# Fitting an antibody to the helical surface of Rpo11

A protein surface that mixes charged and oily side chains poses a double problem. A binder must cover the nonpolar groups while giving each charge a partner or leaving it in water. The target here, archaeal DNA-directed RNA polymerase subunit Rpo11, presented such a surface, largely helical and rich in lysine, to an antibody Fv.

Target sequence: MEINIIKQDKNKIEFEILEEDHTLCNALRKKLWENKDVDVSAYRIEHPLVSEPVMLVEMKKGDPKKALFSAVEGLRKDIKEIGTCFKNVK

Starting antibody: VH: QVHLQQSGAELLRPGTSVKMSCKASGYTFTDDEIGWTKQRPGHGLEWIGDIDPKNGVTNYNEKFKGKATLTADKSSSTAYMQFSSLTSEDSAIYYCARINFDTDMGFVMDYWGQGTSVTVSS VL: DIILTQDELSNPVTSGESVSISCRSSKSLKSFLGFSPLNWFLQRPGQSPQLLIYLNSDRYSGVSDRFSGSGSGTDFTLEISRVKAEDVGVYYCQQRLEDPYTFGGGTKLEIK

All structures and binding effects described here were model predictions, not experimental findings. Residues are numbered sequentially along each chain, without an antibody numbering scheme. Each variant was built on and compared with the current lead, initially the starting antibody.

## Light-chain F32R + D58N

Light-chain F32 lay against target M1, I3, L68, F69 and V72, while light-chain D58 formed a salt bridge with target K66. Replacing them with arginine and asparagine gave what was expected to be a much weaker binder. No reliable binding arrangement emerged. A charge on an oily patch and a lost ion pair were both plausible causes.

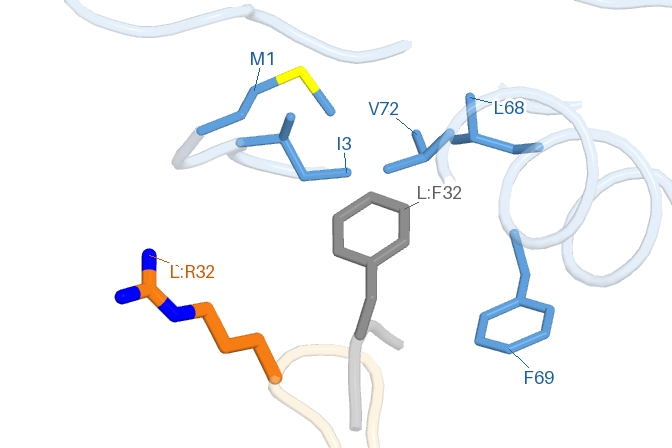
Light-chain F32R, overlaid on the earlier pose near target M1, I3, L68, F69 and V72, with the old side chain gray, the new one orange and target residues blue. Here and below, any dashes link polar atoms that lie close in one sampled model; a bond that most other predictions lack is treated as absent in the text.

## Heavy-chain F101R + M105N

In the third heavy-chain loop, CDR-H3, F101 rested on target S70 and G74, and M105 only grazed target S70. With arginine and asparagine there, the antibody was expected to be a weaker binder. Neither new residue kept a steady contact, and the antibody shifted, with heavy-chain D50 replacing D52 as a partner of target K77. Losing nonpolar bulk may have unseated the loop.

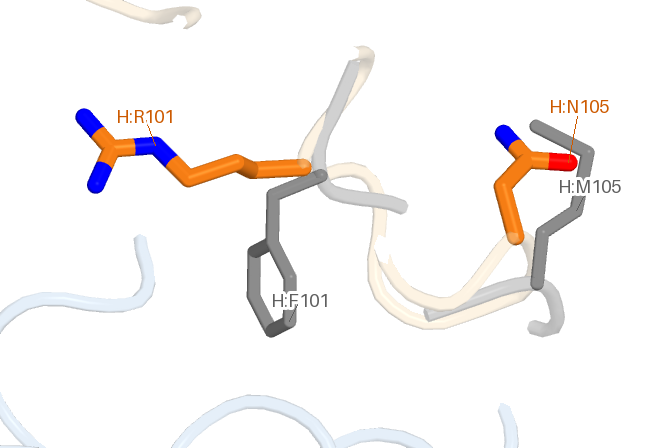
Heavy-chain F101R + M105N, with the old binder overlaid on the new pose and no target residue close enough to draw.

## Light-chain L33Y

Tyrosine replaced light-chain L33, which touched target I3, K65 and L68. The variant was expected to bind about as well as the current lead and was not kept. The ring reached target K65, L68 and F69, while neighboring light-chain F32 gained target I5 but lost M1, F69 and V72. The larger residue apparently just redistributed the packing.

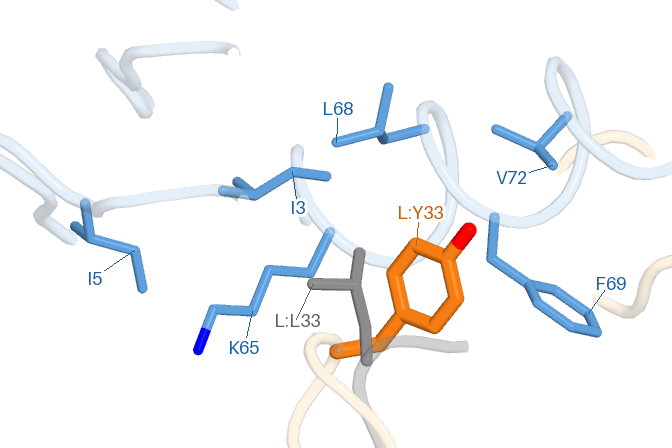
Light-chain L33Y among target I3, I5, K65, L68, F69 and V72.

## Heavy-chain G106M

Heavy-chain G106, which made a backbone hydrogen bond to target S70, became methionine. A weaker binder was expected. The new side chain met target K66 and F69, but the hydrogen bond disappeared and the antibody moved, separating heavy-chain D52 from target K77. Glycine probably permitted a close approach that a side chain obstructed.

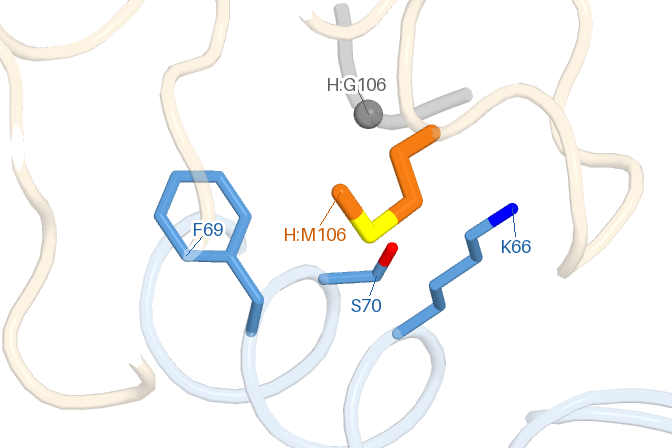
Heavy-chain G106M beside target K66, F69 and S70.

## Light-chain F32L + D99S

Leucine replaced light-chain F32 on the oily patch, and serine replaced light-chain D99, the salt-bridge partner of target K80. This variant was expected to be a weaker binder. Leucine reached only target I3, and serine found no lasting partner. Either reduced coverage or the missing charge could have been responsible.

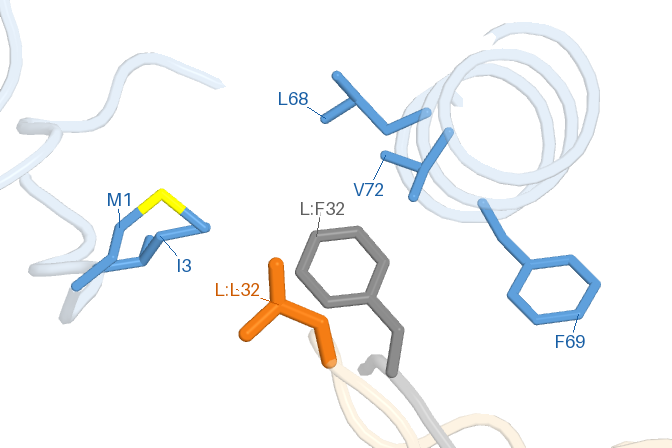
Light-chain F32L near target M1, I3, L68, F69 and V72.

## Heavy-chain D104P + F107A

Heavy-chain D104 paired with target K66, and heavy-chain F107 lay across target E73, G74 and K77. Proline and alanine at these positions were expected to make a far weaker binder. The model could not place the antibody with confidence. A constrained backbone, a lost salt bridge and a missing ring could each have contributed.

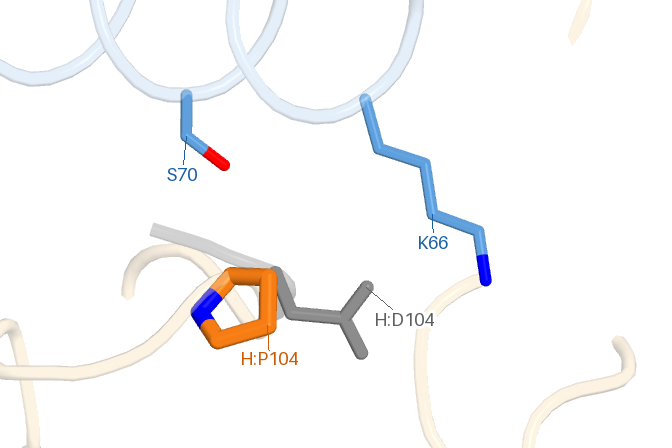
Heavy-chain D104P, overlaid on the earlier pose near target K66 and S70.

## Heavy-chain G106W + light-chain F32T

Tryptophan replaced the heavy-chain glycine bonded to target S70, and threonine replaced the light-chain phenylalanine covering the patch around target I3. The result was expected to be a much weaker binder. No convincing complex formed, perhaps because one replacement crowded the helix while the other uncovered nonpolar surface.

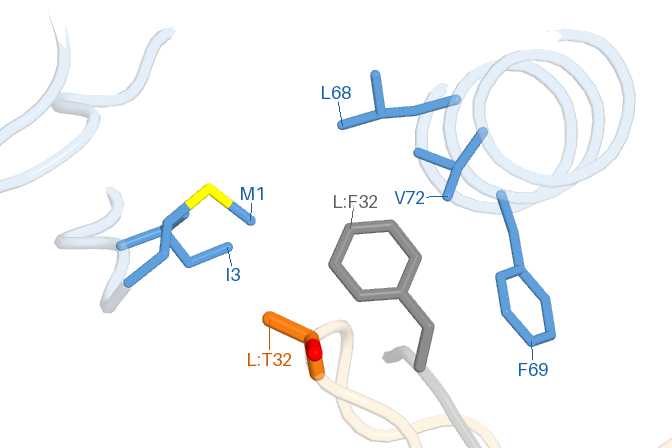
Light-chain F32T near target M1, I3, L68, F69 and V72.

## Heavy-chain D52Q + light-chain L33W

Heavy-chain D52 formed a salt bridge with target K77 and sat close to the like-charged target E81, while light-chain L33 contacted target I3, K65 and L68. With glutamine and tryptophan in their places, a far weaker binder was expected. The pose became uncertain. Any relief of repulsion was presumably outweighed by the lost salt bridge, the bulky indole or both.

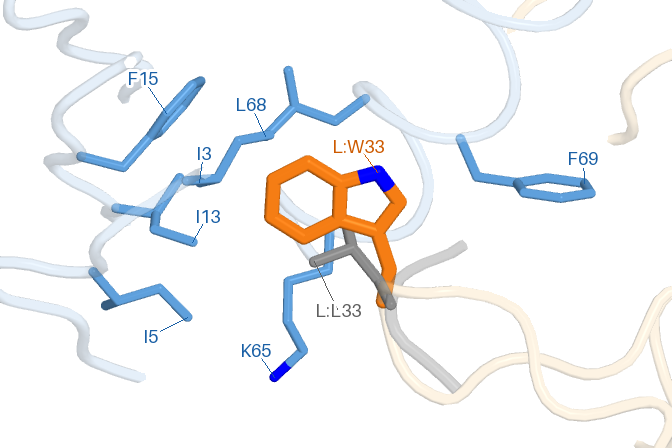
Light-chain L33W near target I3, I5, I13, F15, K65, L68 and F69.

## Heavy-chain F107V

Valine replaced heavy-chain F107, whose ring covered target E73, G74 and K77. The antibody was expected to be a much weaker binder. It had no dependable pose, and this time a single replacement was responsible. A helical glycine leaves a shallow hollow that a flat ring can fill, and valine was probably too short to reach it.

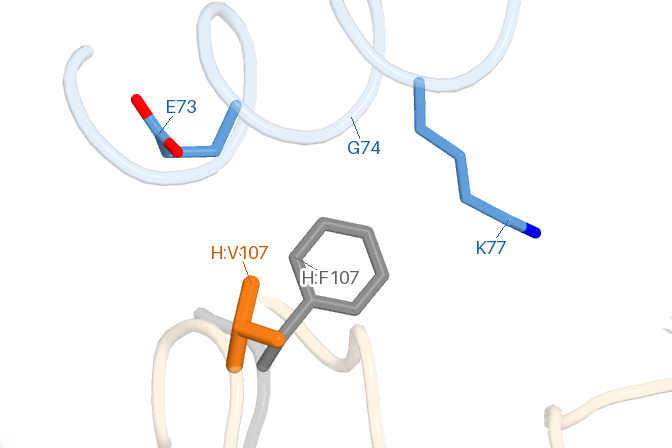
Heavy-chain F107V, overlaid on the earlier pose near target E73, G74 and K77.

## Heavy-chain T103H + light-chain F35H

Heavy-chain T103 hydrogen-bonded to target N35 and, through a backbone bond, to S70, while light-chain F35 touched target K65, K66 and F69. Histidine at both positions left expected binding essentially unchanged, and the current lead stayed. Heavy-chain H103 retained the bond to target S70 and added one to the target E34 backbone, but light-chain H35 touched only target K65. Gains and losses may have cancelled.

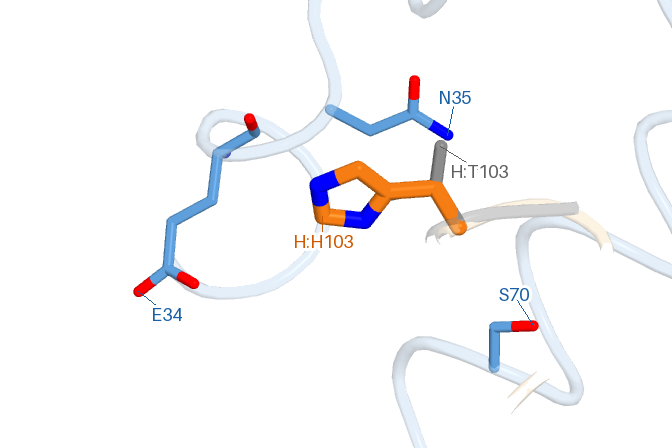
Heavy-chain T103H beside target E34, N35 and S70.

## Heavy-chain D102N

Heavy-chain D102, joined to target S70 by a backbone hydrogen bond, became asparagine. This variant was expected to be a weaker binder. The new residue scarcely reached target S70, and light-chain F32 lost target L68 and F69. A small change in loop position was possible, but the contacts did not reveal why so similar a side chain would cause it.

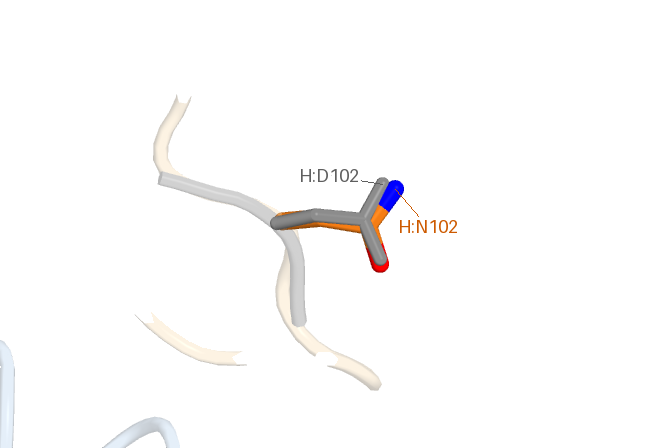
Heavy-chain D102N, with no target residue close enough to draw.

## Heavy-chain E33K

Lysine replaced heavy-chain E33, which formed a salt bridge with target K77 and lay near target E81. A much weaker binder was expected. No credible pose remained. Although lysine might have paired with target E81, repulsion from target K77 probably dominated.

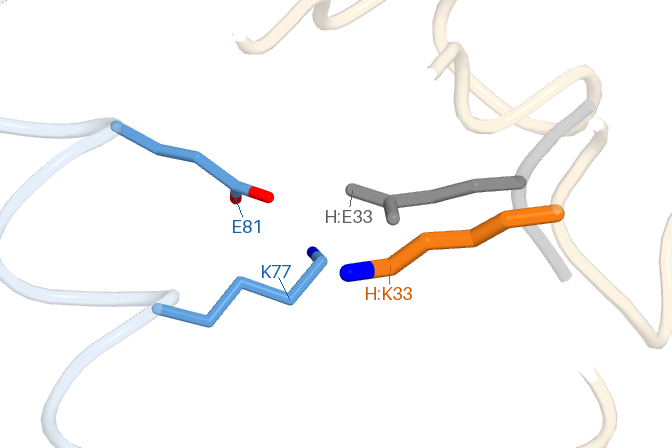
Heavy-chain E33K near target K77 and E81.

## Heavy-chain D104Y + light-chain F35W

Tyrosine replaced heavy-chain D104, the partner of target K66, and tryptophan replaced light-chain F35, which touched target K65, K66 and F69. Together they were expected to give a far weaker binder. The antibody found no well-defined position. Two enlarged side chains may have crowded the region around target K66, though neither was tested alone.

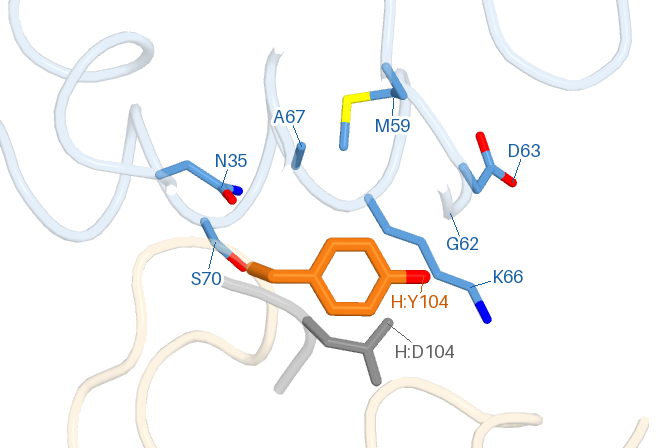
Heavy-chain D104Y near target N35, M59, D63, K66, A67 and S70.

## Heavy-chain T103P + light-chain S31D

Proline replaced heavy-chain T103, which bonded to target N35 and S70, and aspartate replaced light-chain S31, which just brushed target F69. This variant was expected to be a stronger binder and became the current lead, carrying both replacements forward.

Proline gave up threonine's hydrogen bond to target N35 but still rested against it and kept the backbone bond to target S70. Light-chain D31 remained marginal to the interface. Elsewhere, heavy-chain N59 gained a hydrogen bond to target K80 and light-chain L33 a backbone bond to target K65, while light-chain F32 lost target L68 and F69. Proline may have steadied the loop, or aspartate may have complemented the nearby lysines, and their contributions could not be separated.

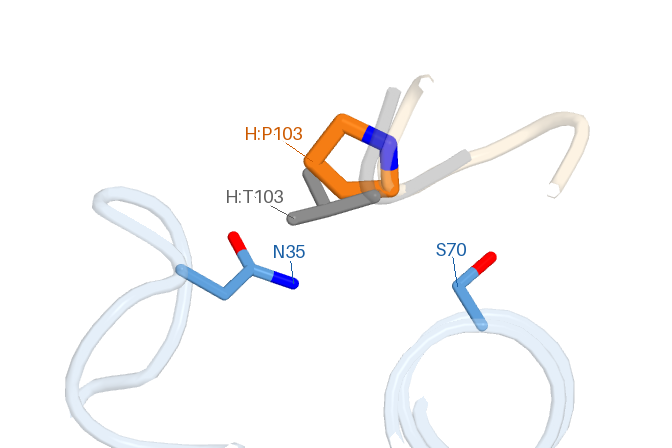
Heavy-chain T103P beside target N35 and S70.

## Heavy-chain G106P + light-chain D58N

Heavy-chain G106 supplied a backbone bond to target S70, and light-chain D58 paired with target K66. With proline and asparagine there, the new variant was expected to be a much weaker binder. Its placement was unreliable. Proline lacks both glycine's flexibility and its backbone NH, but the neutralized aspartate could also have been to blame.

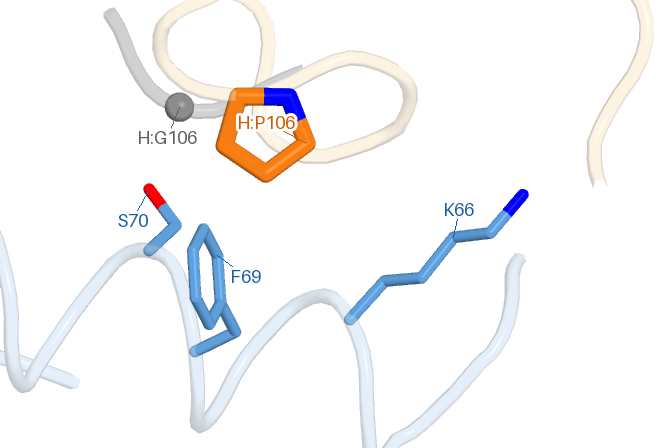
Heavy-chain G106P near target K66, F69 and S70.

## Heavy-chain F101K + F107R

Lysine and arginine replaced heavy-chain F101 and F107, which together covered target S70, E73, G74 and K77. A far weaker binder was expected, and no trustworthy complex appeared. Flexible, positive side chains were probably poor substitutes for flat rings, especially beside target K77.

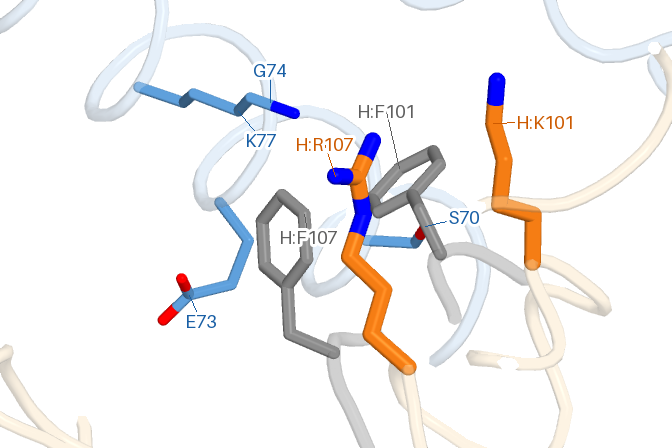
Heavy-chain F101K + F107R near target S70, E73, G74 and K77.

## Heavy-chain D102L

Leucine replaced heavy-chain D102, whose contact was the backbone bond to target S70. Expected binding was about the same, so the replacement was not adopted. That bond survived and heavy-chain M105 added another to target S70, while heavy-chain D104 lost its salt bridge to target K66. Since leucine was tolerated where asparagine was not, keeping the backbone bond seemed to matter more than charge.

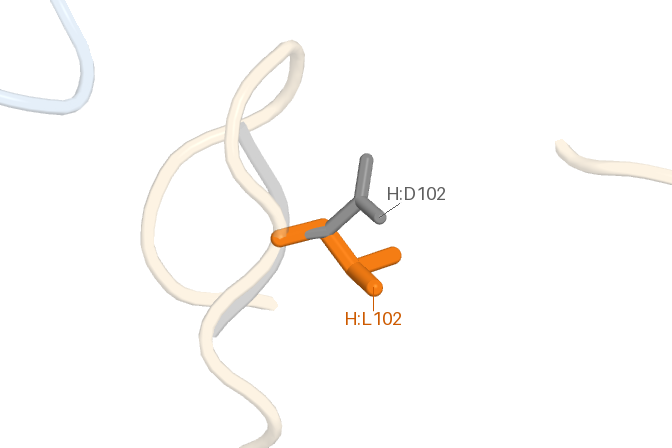
Heavy-chain D102L, with no target residue close enough to draw.

## Heavy-chain D104N

Asparagine replaced heavy-chain D104, the salt-bridge partner of target K66. The variant was expected to be a stronger binder and became the current lead. The amide hydrogen-bonded to target N35 and D37, while heavy-chain P103 and M105 gained backbone bonds to target N35 and S70, respectively. Unlike aspartate, asparagine can donate a side-chain hydrogen bond to a carboxylate, which probably suited target D37. Target K66 still had light-chain D58 as a partner.

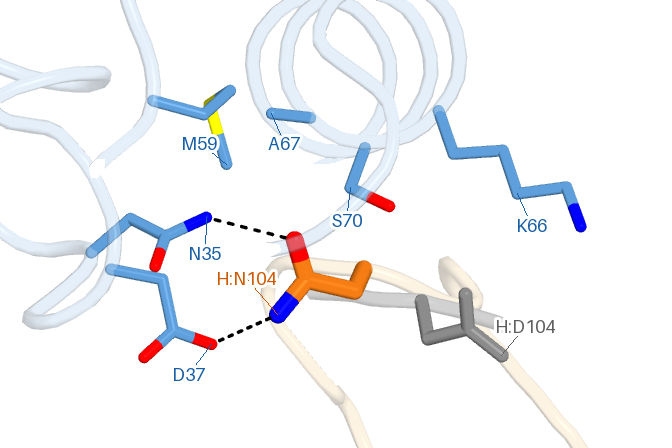
Heavy-chain D104N among target N35, D37, M59, K66, A67 and S70.

## What the predictions favored at this site

The best design combined heavy-chain T103P + D104N with light-chain S31D. It was expected to be a much stronger binder than the starting antibody, although confidence in its modelled interface was only moderate.

Final antibody: VH: QVHLQQSGAELLRPGTSVKMSCKASGYTFTDDEIGWTKQRPGHGLEWIGDIDPKNGVTNYNEKFKGKATLTADKSSSTAYMQFSSLTSEDSAIYYCARINFDPNMGFVMDYWGQGTSVTVSS VL: DIILTQDELSNPVTSGESVSISCRSSKSLKDFLGFSPLNWFLQRPGQSPQLLIYLNSDRYSGVSDRFSGSGSGTDFTLEISRVKAEDVGVYYCQQRLEDPYTFGGGTKLEIK

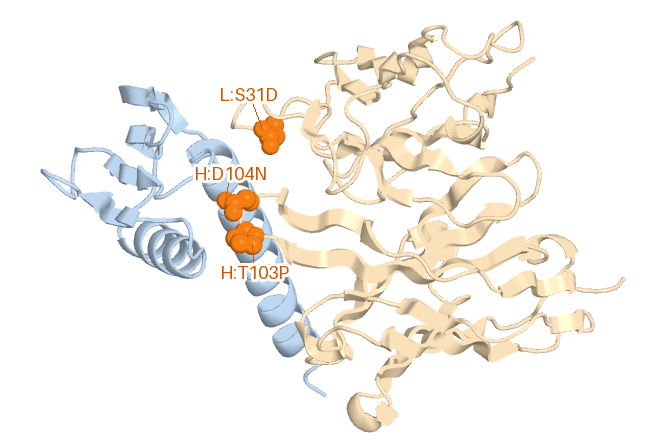
The final complex, with the target pale blue, the antibody pale orange and side chains that differ from the start shown as orange spheres.

The predictions favored aromatic rings against the helix around target G74, most clearly at heavy-chain 107 and probably also at 101. Between them, they favored a loop making backbone bonds to target S70, with glycine at heavy-chain 106, a small neutral hydrogen-bonding residue at 104 facing target N35 and D37, and proline accommodated at 103. Light-chain F32, L33 and F35 provided nonpolar cover for target M1, I3, L68, F69 and V72.

Around this core, the preferred design kept acidic heavy-chain E33 and D52 near target K77 and light-chain D58 at target K66, with heavy-chain N55 and N59 bonding to target E81 and K80. The clearest things to avoid were a positive charge at heavy-chain 33, a small side chain at heavy-chain 107 and added bulk at heavy-chain 106. Paired replacements also argued, less directly, against shrinking or charging light-chain F32 and neutralizing light-chain D58.